# Side-chain chemistry of a minibinder against a Clostridium DUF3870 protein

The site on this DUF3870 domain-containing protein from Clostridium mixes greasy strand residues with acidic ones and nearby lysines. A helical binder must cover the nonpolar surface while accommodating both kinds of charge. All structures and outcomes here come from computation, with no experimental measurement behind them.

Target: MKKDNIFITGYAKLPKGITASQLYGGEIVIGIILNRYSSRILDAECSFVTDTAKKYAKELLVNKDLNDIDEIIADVEDNYFGMAKKSFIAVLTNCYEKYRIMVDRR

Starting 91-residue binder: GDDDDDDDDAEVNREAKSFIALLPVLIRMIQRKLANGNDDLLRALAGARDEFEDRGKRLLKKLKNKKLKKEIKKYSKKVKKLYKKIDKKLN

The binder's first helix crosses target F7, V29, D43 and E45, and its second covers target F7, I33 and L42. Each round mutates the baseline, the best design so far, initially this one.

## Round 1: A21L, L41Q, A44H

A21L, L41Q and A44H are far inferior by the score, and the complex cannot be modelled reliably. Binder A21 originally touches target V29, L41 meets target I33 and L42, and A44 meets target N5 and I6. Added bulk or polarity may disrupt these nonpolar contacts.

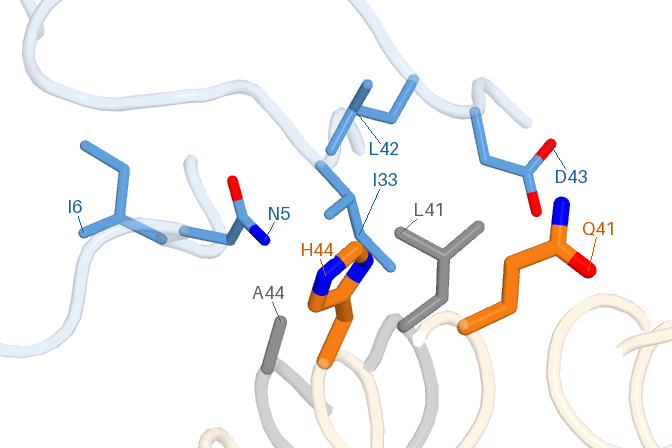
A44H and L41Q near target N5, I6, I33 and L42, with old side chains gray, new ones orange and target residues blue. Each close-up shows one of several predicted models, with close polar atoms joined by dashes; the text goes by what most predictions agree on, which may be fewer bonds.

## Round 2: R28Y, A44V

R28Y with A44V is computed to be unfavorable. Tyrosine still touches target E45 and K54 but cannot reproduce arginine's salt bridge to E45. That loss plausibly outweighs valine's added reach to target F7 and I33.

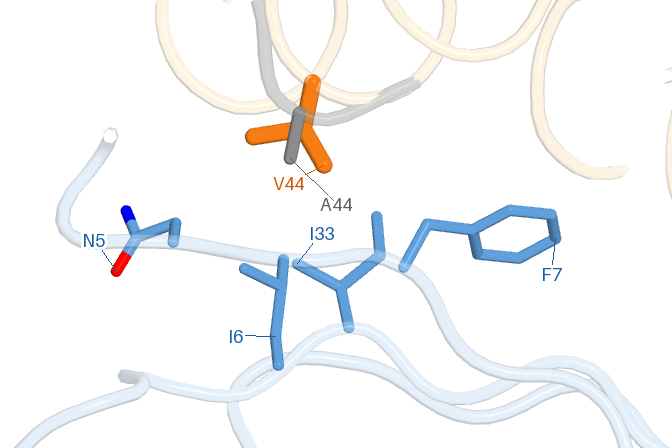
A44V beside target N5, I6, F7 and I33.

## Round 3: S18N, M29K, F52Q

S18N, M29K and F52Q prove strongly unfavorable in the calculation, leaving no dependable placement. In the baseline, binder S18 hydrogen-bonds to target E27, while M29 and F52 both contact target F7. Putting polar groups against this aromatic ring is a likely cost.

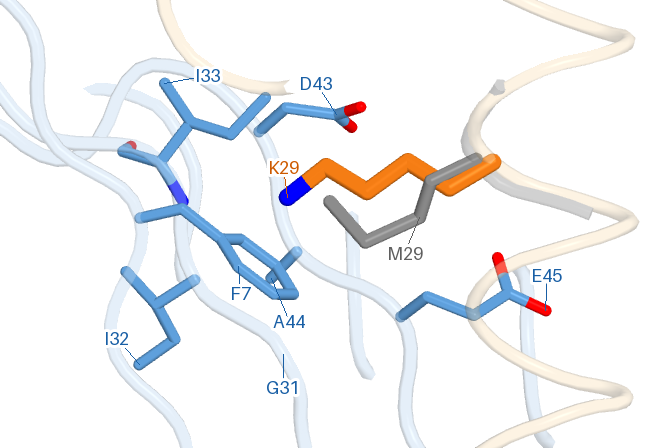
M29K, laid onto the earlier design's pose, near target F7, I33, D43 and E45.

## Round 4: A21V, L22K, L26I, A48F

The A21V, L22K, L26I and A48F variant scores as inferior. Valine adds target Y24, but lysine brings its charge near target K98, probably causing repulsion. Binder I26 and F48 retain target F7 while F52 loses it, suggesting crowding.

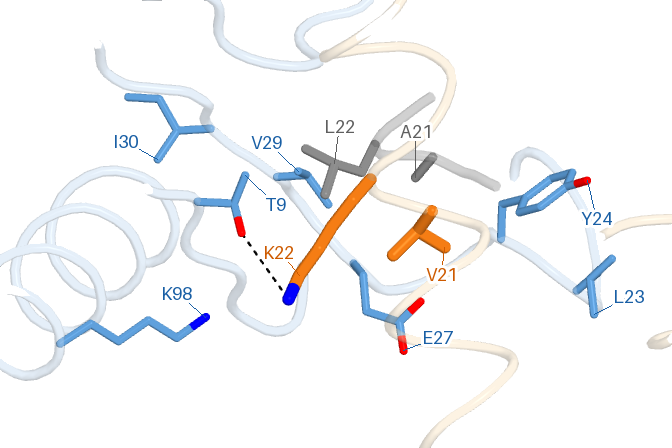
L22K and A21V near target T9, Y24, V29 and K98.

## Round 5: K17R, R28Q, M29F, L41I

Together, K17R, R28Q, M29F and L41I are computed to be unfavorable. Binder F29 and I41 keep their predecessors' partners, and R17 only grazes target E27. Glutamine hydrogen-bonds to target K54 but forfeits the salt bridge to target E45, again a possible cause.

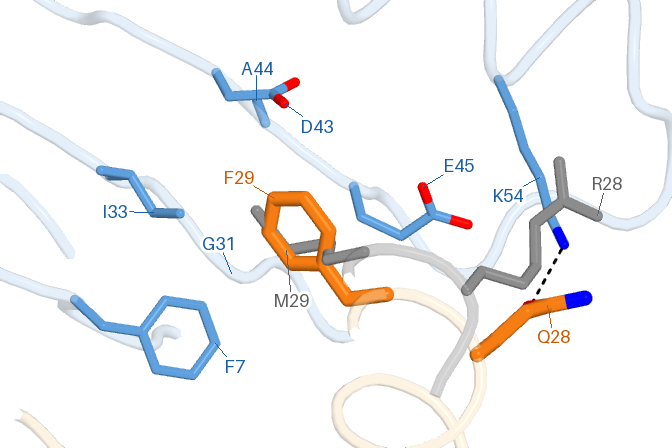
M29F and R28Q near target F7, I33, E45 and K54.

## Round 6: V25I, L41V

V25I with L41V is inferior by the score. Isoleucine keeps target E45 and exchanges S47 for V29. The shorter valine holds target I33 but no longer reaches L42, which may weaken the hydrophobic cover there.

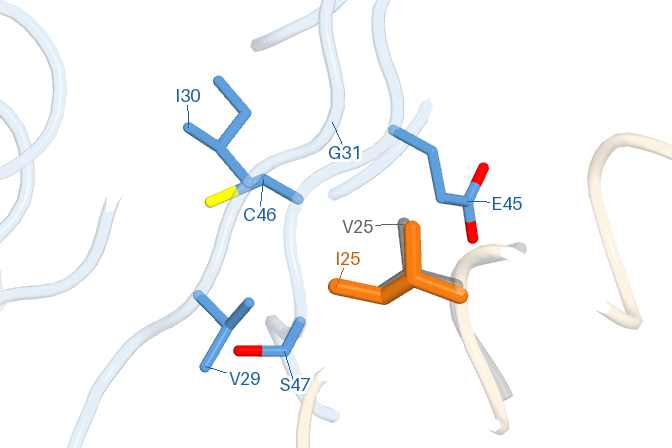
V25I near target V29, E45 and S47.

## Round 7: S18I, V25I, L41V, G47Q

S18I, V25I, L41V and G47Q leave the score essentially unchanged. Binder I18 trades a hydrogen bond for packing against target Y11 and E27, Q47 settles against target K3, and R14 pairs with target E27. Binder I25 lines target E45, C46 and S47. Since V41 still misses target L42, the additions at 18 and 47 appear to offset the previous round's deficit.

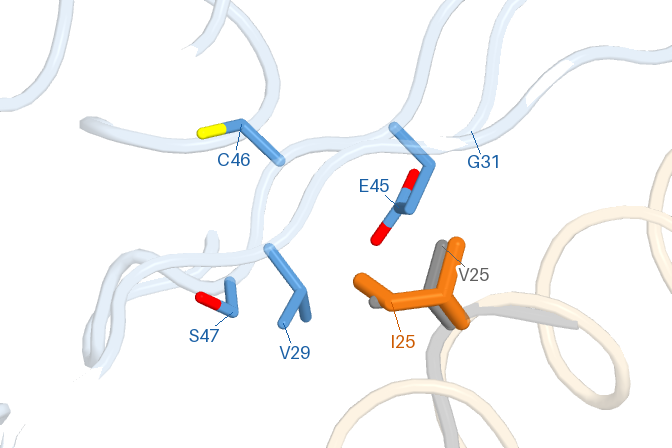
V25I alongside target E45, C46 and S47.

## Round 8: V25A, L45Y

By the score, V25A with L45Y is far inferior, and the binder's position becomes uncertain. Alanine may leave a gap where valine meets target E45 and S47. Tyrosine may be too large or polar for leucine's place against target F7 and I33.

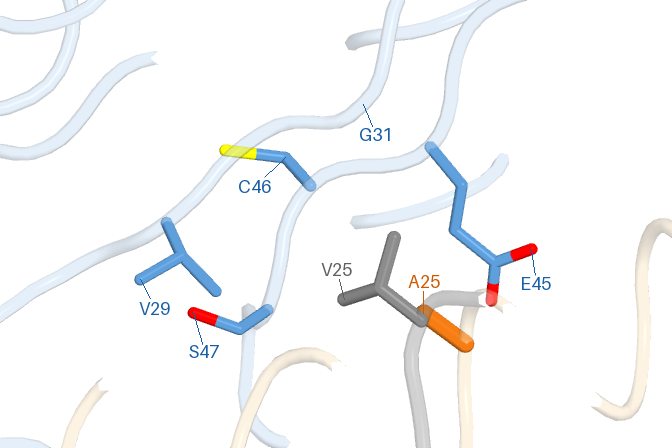
V25A near target V29, E45 and S47.

## Round 9: K17R, R32K

K17R with R32K is computed to be favorable and becomes the baseline. Position 17, previously without a steady partner, now reaches target Q22 and L23. Binder K32 keeps the salt bridge to target E45, gives up D43 and is no longer close to target K58. Added contact or reduced repulsion could explain the gain.

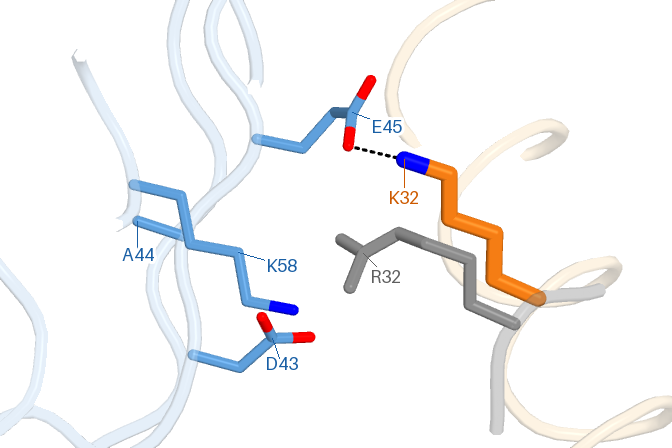
R32K near target D43, E45 and K58.

## Round 10: A21I, L22I, R28Q, L41T

A21I, L22I, R28Q and L41T make a design far inferior by the score. The isoleucines and threonine preserve their contacts, with I21 adding target Y24. Glutamine still touches target E45 but loses arginine's salt bridges to E45 and, in this baseline, D51, the most evident chemical cost.

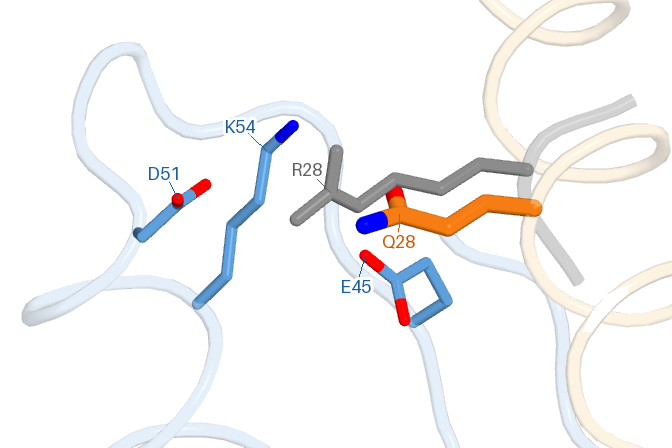
R28Q near target E45, D51 and K54.

## Round 11: A48L, F52A, E71D

The calculation finds A48L, F52A and E71D strongly unfavorable. Binder L48 still meets target F7, but A52 cannot reach it, and L26 loses it as L22 shifts there from target V29. On the third helix, the shorter D71 loses a hydrogen bond to target Y24. Either shortening could contribute.

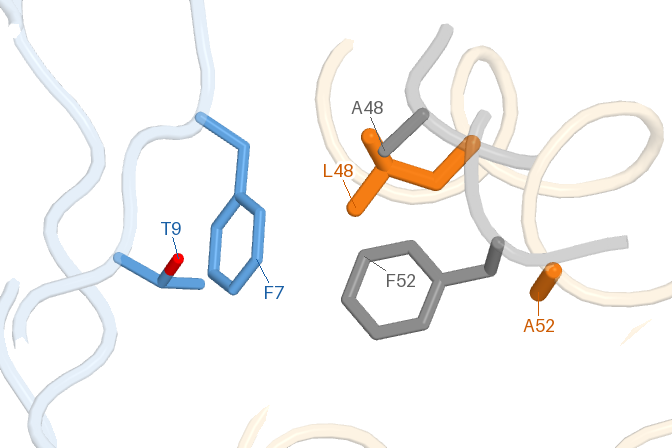
A48L and F52A near target F7 and T9.

## Round 12: S18P, A21K, K33Y

S18P, A21K and K33Y are superior by the score and are carried forward. Proline retains serine's current contact with target Y11. Lysine keeps target V29 and extends to hydrogen-bond with the backbone of target Y24 and E27. Tyrosine replaces a salt bridge to target D43 with a hydrogen bond, touches target I33 and removes a charge near target K58. Binder K32 switches from target E45 to D43, nearing K58 again. The new hydrogen bonds plausibly help, though no mutation is isolated.

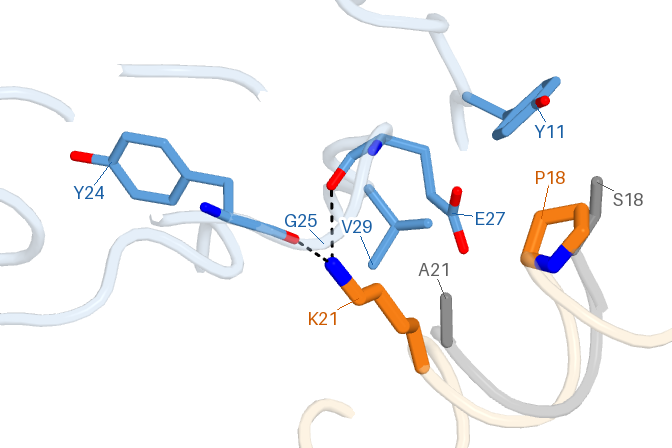
A21K and S18P near target Y11, Y24, E27 and V29.

## Round 13: D6E, L22A, P24Q, V25I

The set D6E, L22A, P24Q and V25I is computed to be favorable, giving a new baseline. Positions 6 and 24 lack steady target contacts before and after. Alanine largely withdraws from target T9 and V29, while isoleucine adds V29 and I30 to its E45 contact. Binder R17 and K21 both gain salt bridges to target E27. Given the mixed history of V25I, the benefit may depend on this combination.

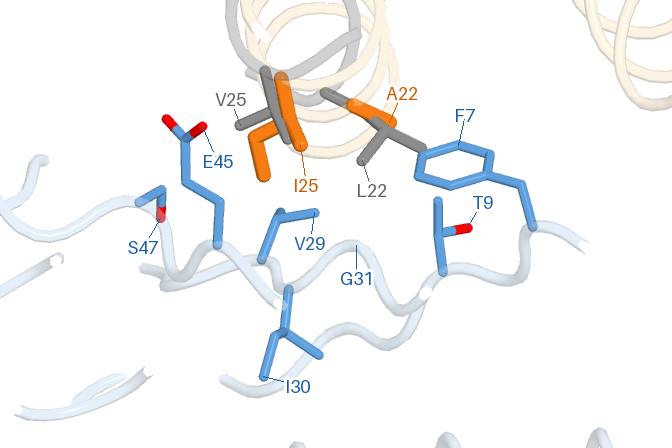
V25I and L22A near target T9, V29, I30 and E45.

## Round 14: M29F, Q31K

M29F with Q31K is about level by the score, so the baseline stands. Phenylalanine covers the same surface as methionine, including target F7 and I33, and position 31 stays off the interface. Binder R17 loses its salt bridge to target E27 without an evident penalty.

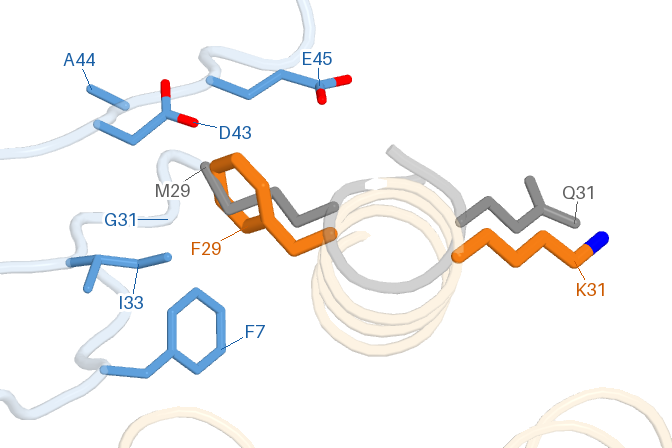
M29F against target F7, I33, D43 and E45.

## Round 15: P18S, K21F, R28I

P18S, K21F and R28I are computed to be highly unfavorable. Serine keeps target Y11 and hydrogen-bonds to E27. Phenylalanine touches target V29 and S47 but loses lysine's backbone hydrogen bonds and E27 salt bridge, while isoleucine cannot pair with target E45. Binder K32 picks up that acid, apparently too little compensation.

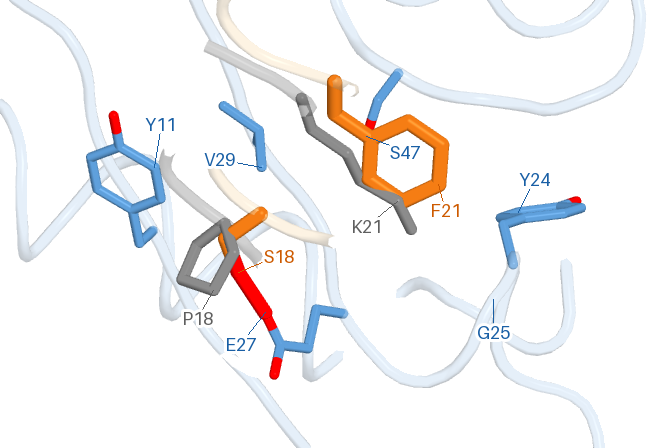
K21F and P18S near target Y11, Y24, E27 and V29.

## Round 16: R14W, P18L, I25Y, L45G

With R14W, P18L, I25Y and L45G, the design is far inferior by the score and yields no trustworthy complex. Tryptophan removes a charge near target K13, and leucine replaces proline beside target Y11. Tyrosine may overfill the space at target V29, I30 and E45, while glycine removes the side chain covering target F7 and I33 and may destabilize its helix.

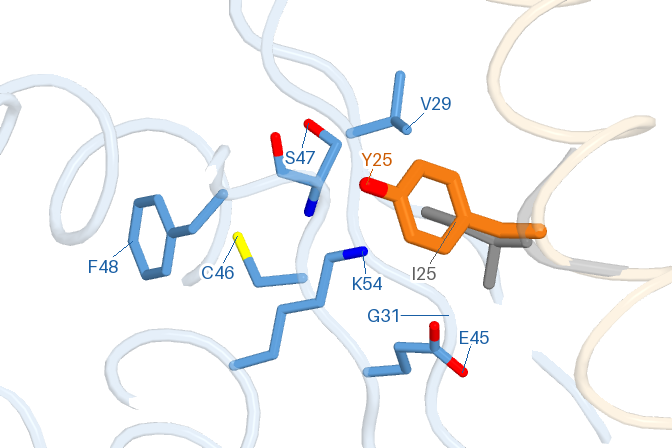
I25Y near target V29, E45, S47 and F48.

## Round 17: M29F, D39K

M29F and D39K are computed to be roughly neutral and are not retained. Phenylalanine keeps methionine's partners and adds target G31, while binder Y33 and L41 lose packing against target D43 and I33, respectively. Position 39 has no steady partner with either charge.

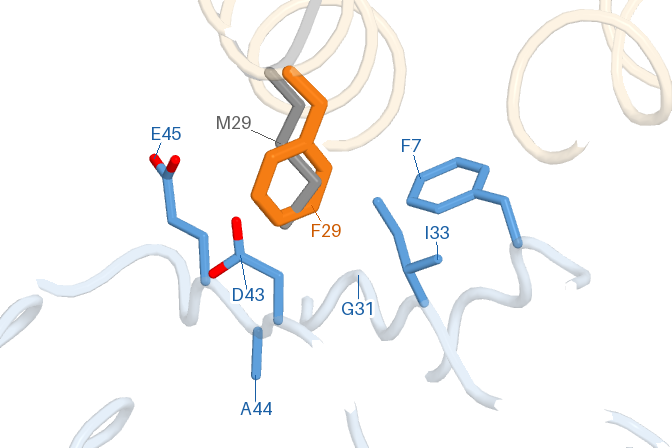
M29F beside target F7, G31, I33 and E45.

## The resulting design

The best design comes from round 13 and combines D6E, K17R, S18P, A21K, L22A, P24Q, V25I, R32K and K33Y. It is far superior to the start by the score, with a confidently predicted interface.

Final binder: GDDDDEDDDAEVNREARPFIKALQILIRMIQKYLANGNDDLLRALAGARDEFEDRGKRLLKKLKNKKLKKEIKKYSKKVKKLYKKIDKKLN

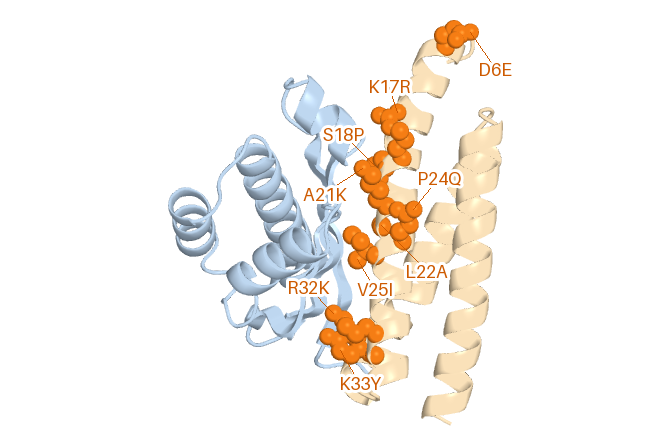
The final complex, with the target pale blue, the binder pale orange and side chains that differ from the start as orange spheres.

## What this target wants from a binder

The predictions favor a hydrophobic center, with binder L26, M29, L45, A48 and F52 around target F7, L41 against target I33 and L42, and a small A44 beside target N5 and I6. Position 29 tolerates phenylalanine without gain. Position 25 suits valine or isoleucine, and 22 can be small.

Around this center, the predictions favor positive side chains facing target acids: binder R17 and K21 at E27, R28 at E45, and K32 at D43. Binder K21 also hydrogen-bonds to the target backbone, Y33 to target D43, and P18 rests against target Y11.

The changes to avoid are removing the charge at 28, making 21 a large hydrophobe, placing lysine at 22 or 29, and shrinking or adding polarity to the residues that cover target F7. Because every round combines mutations, these single-position preferences remain inferences.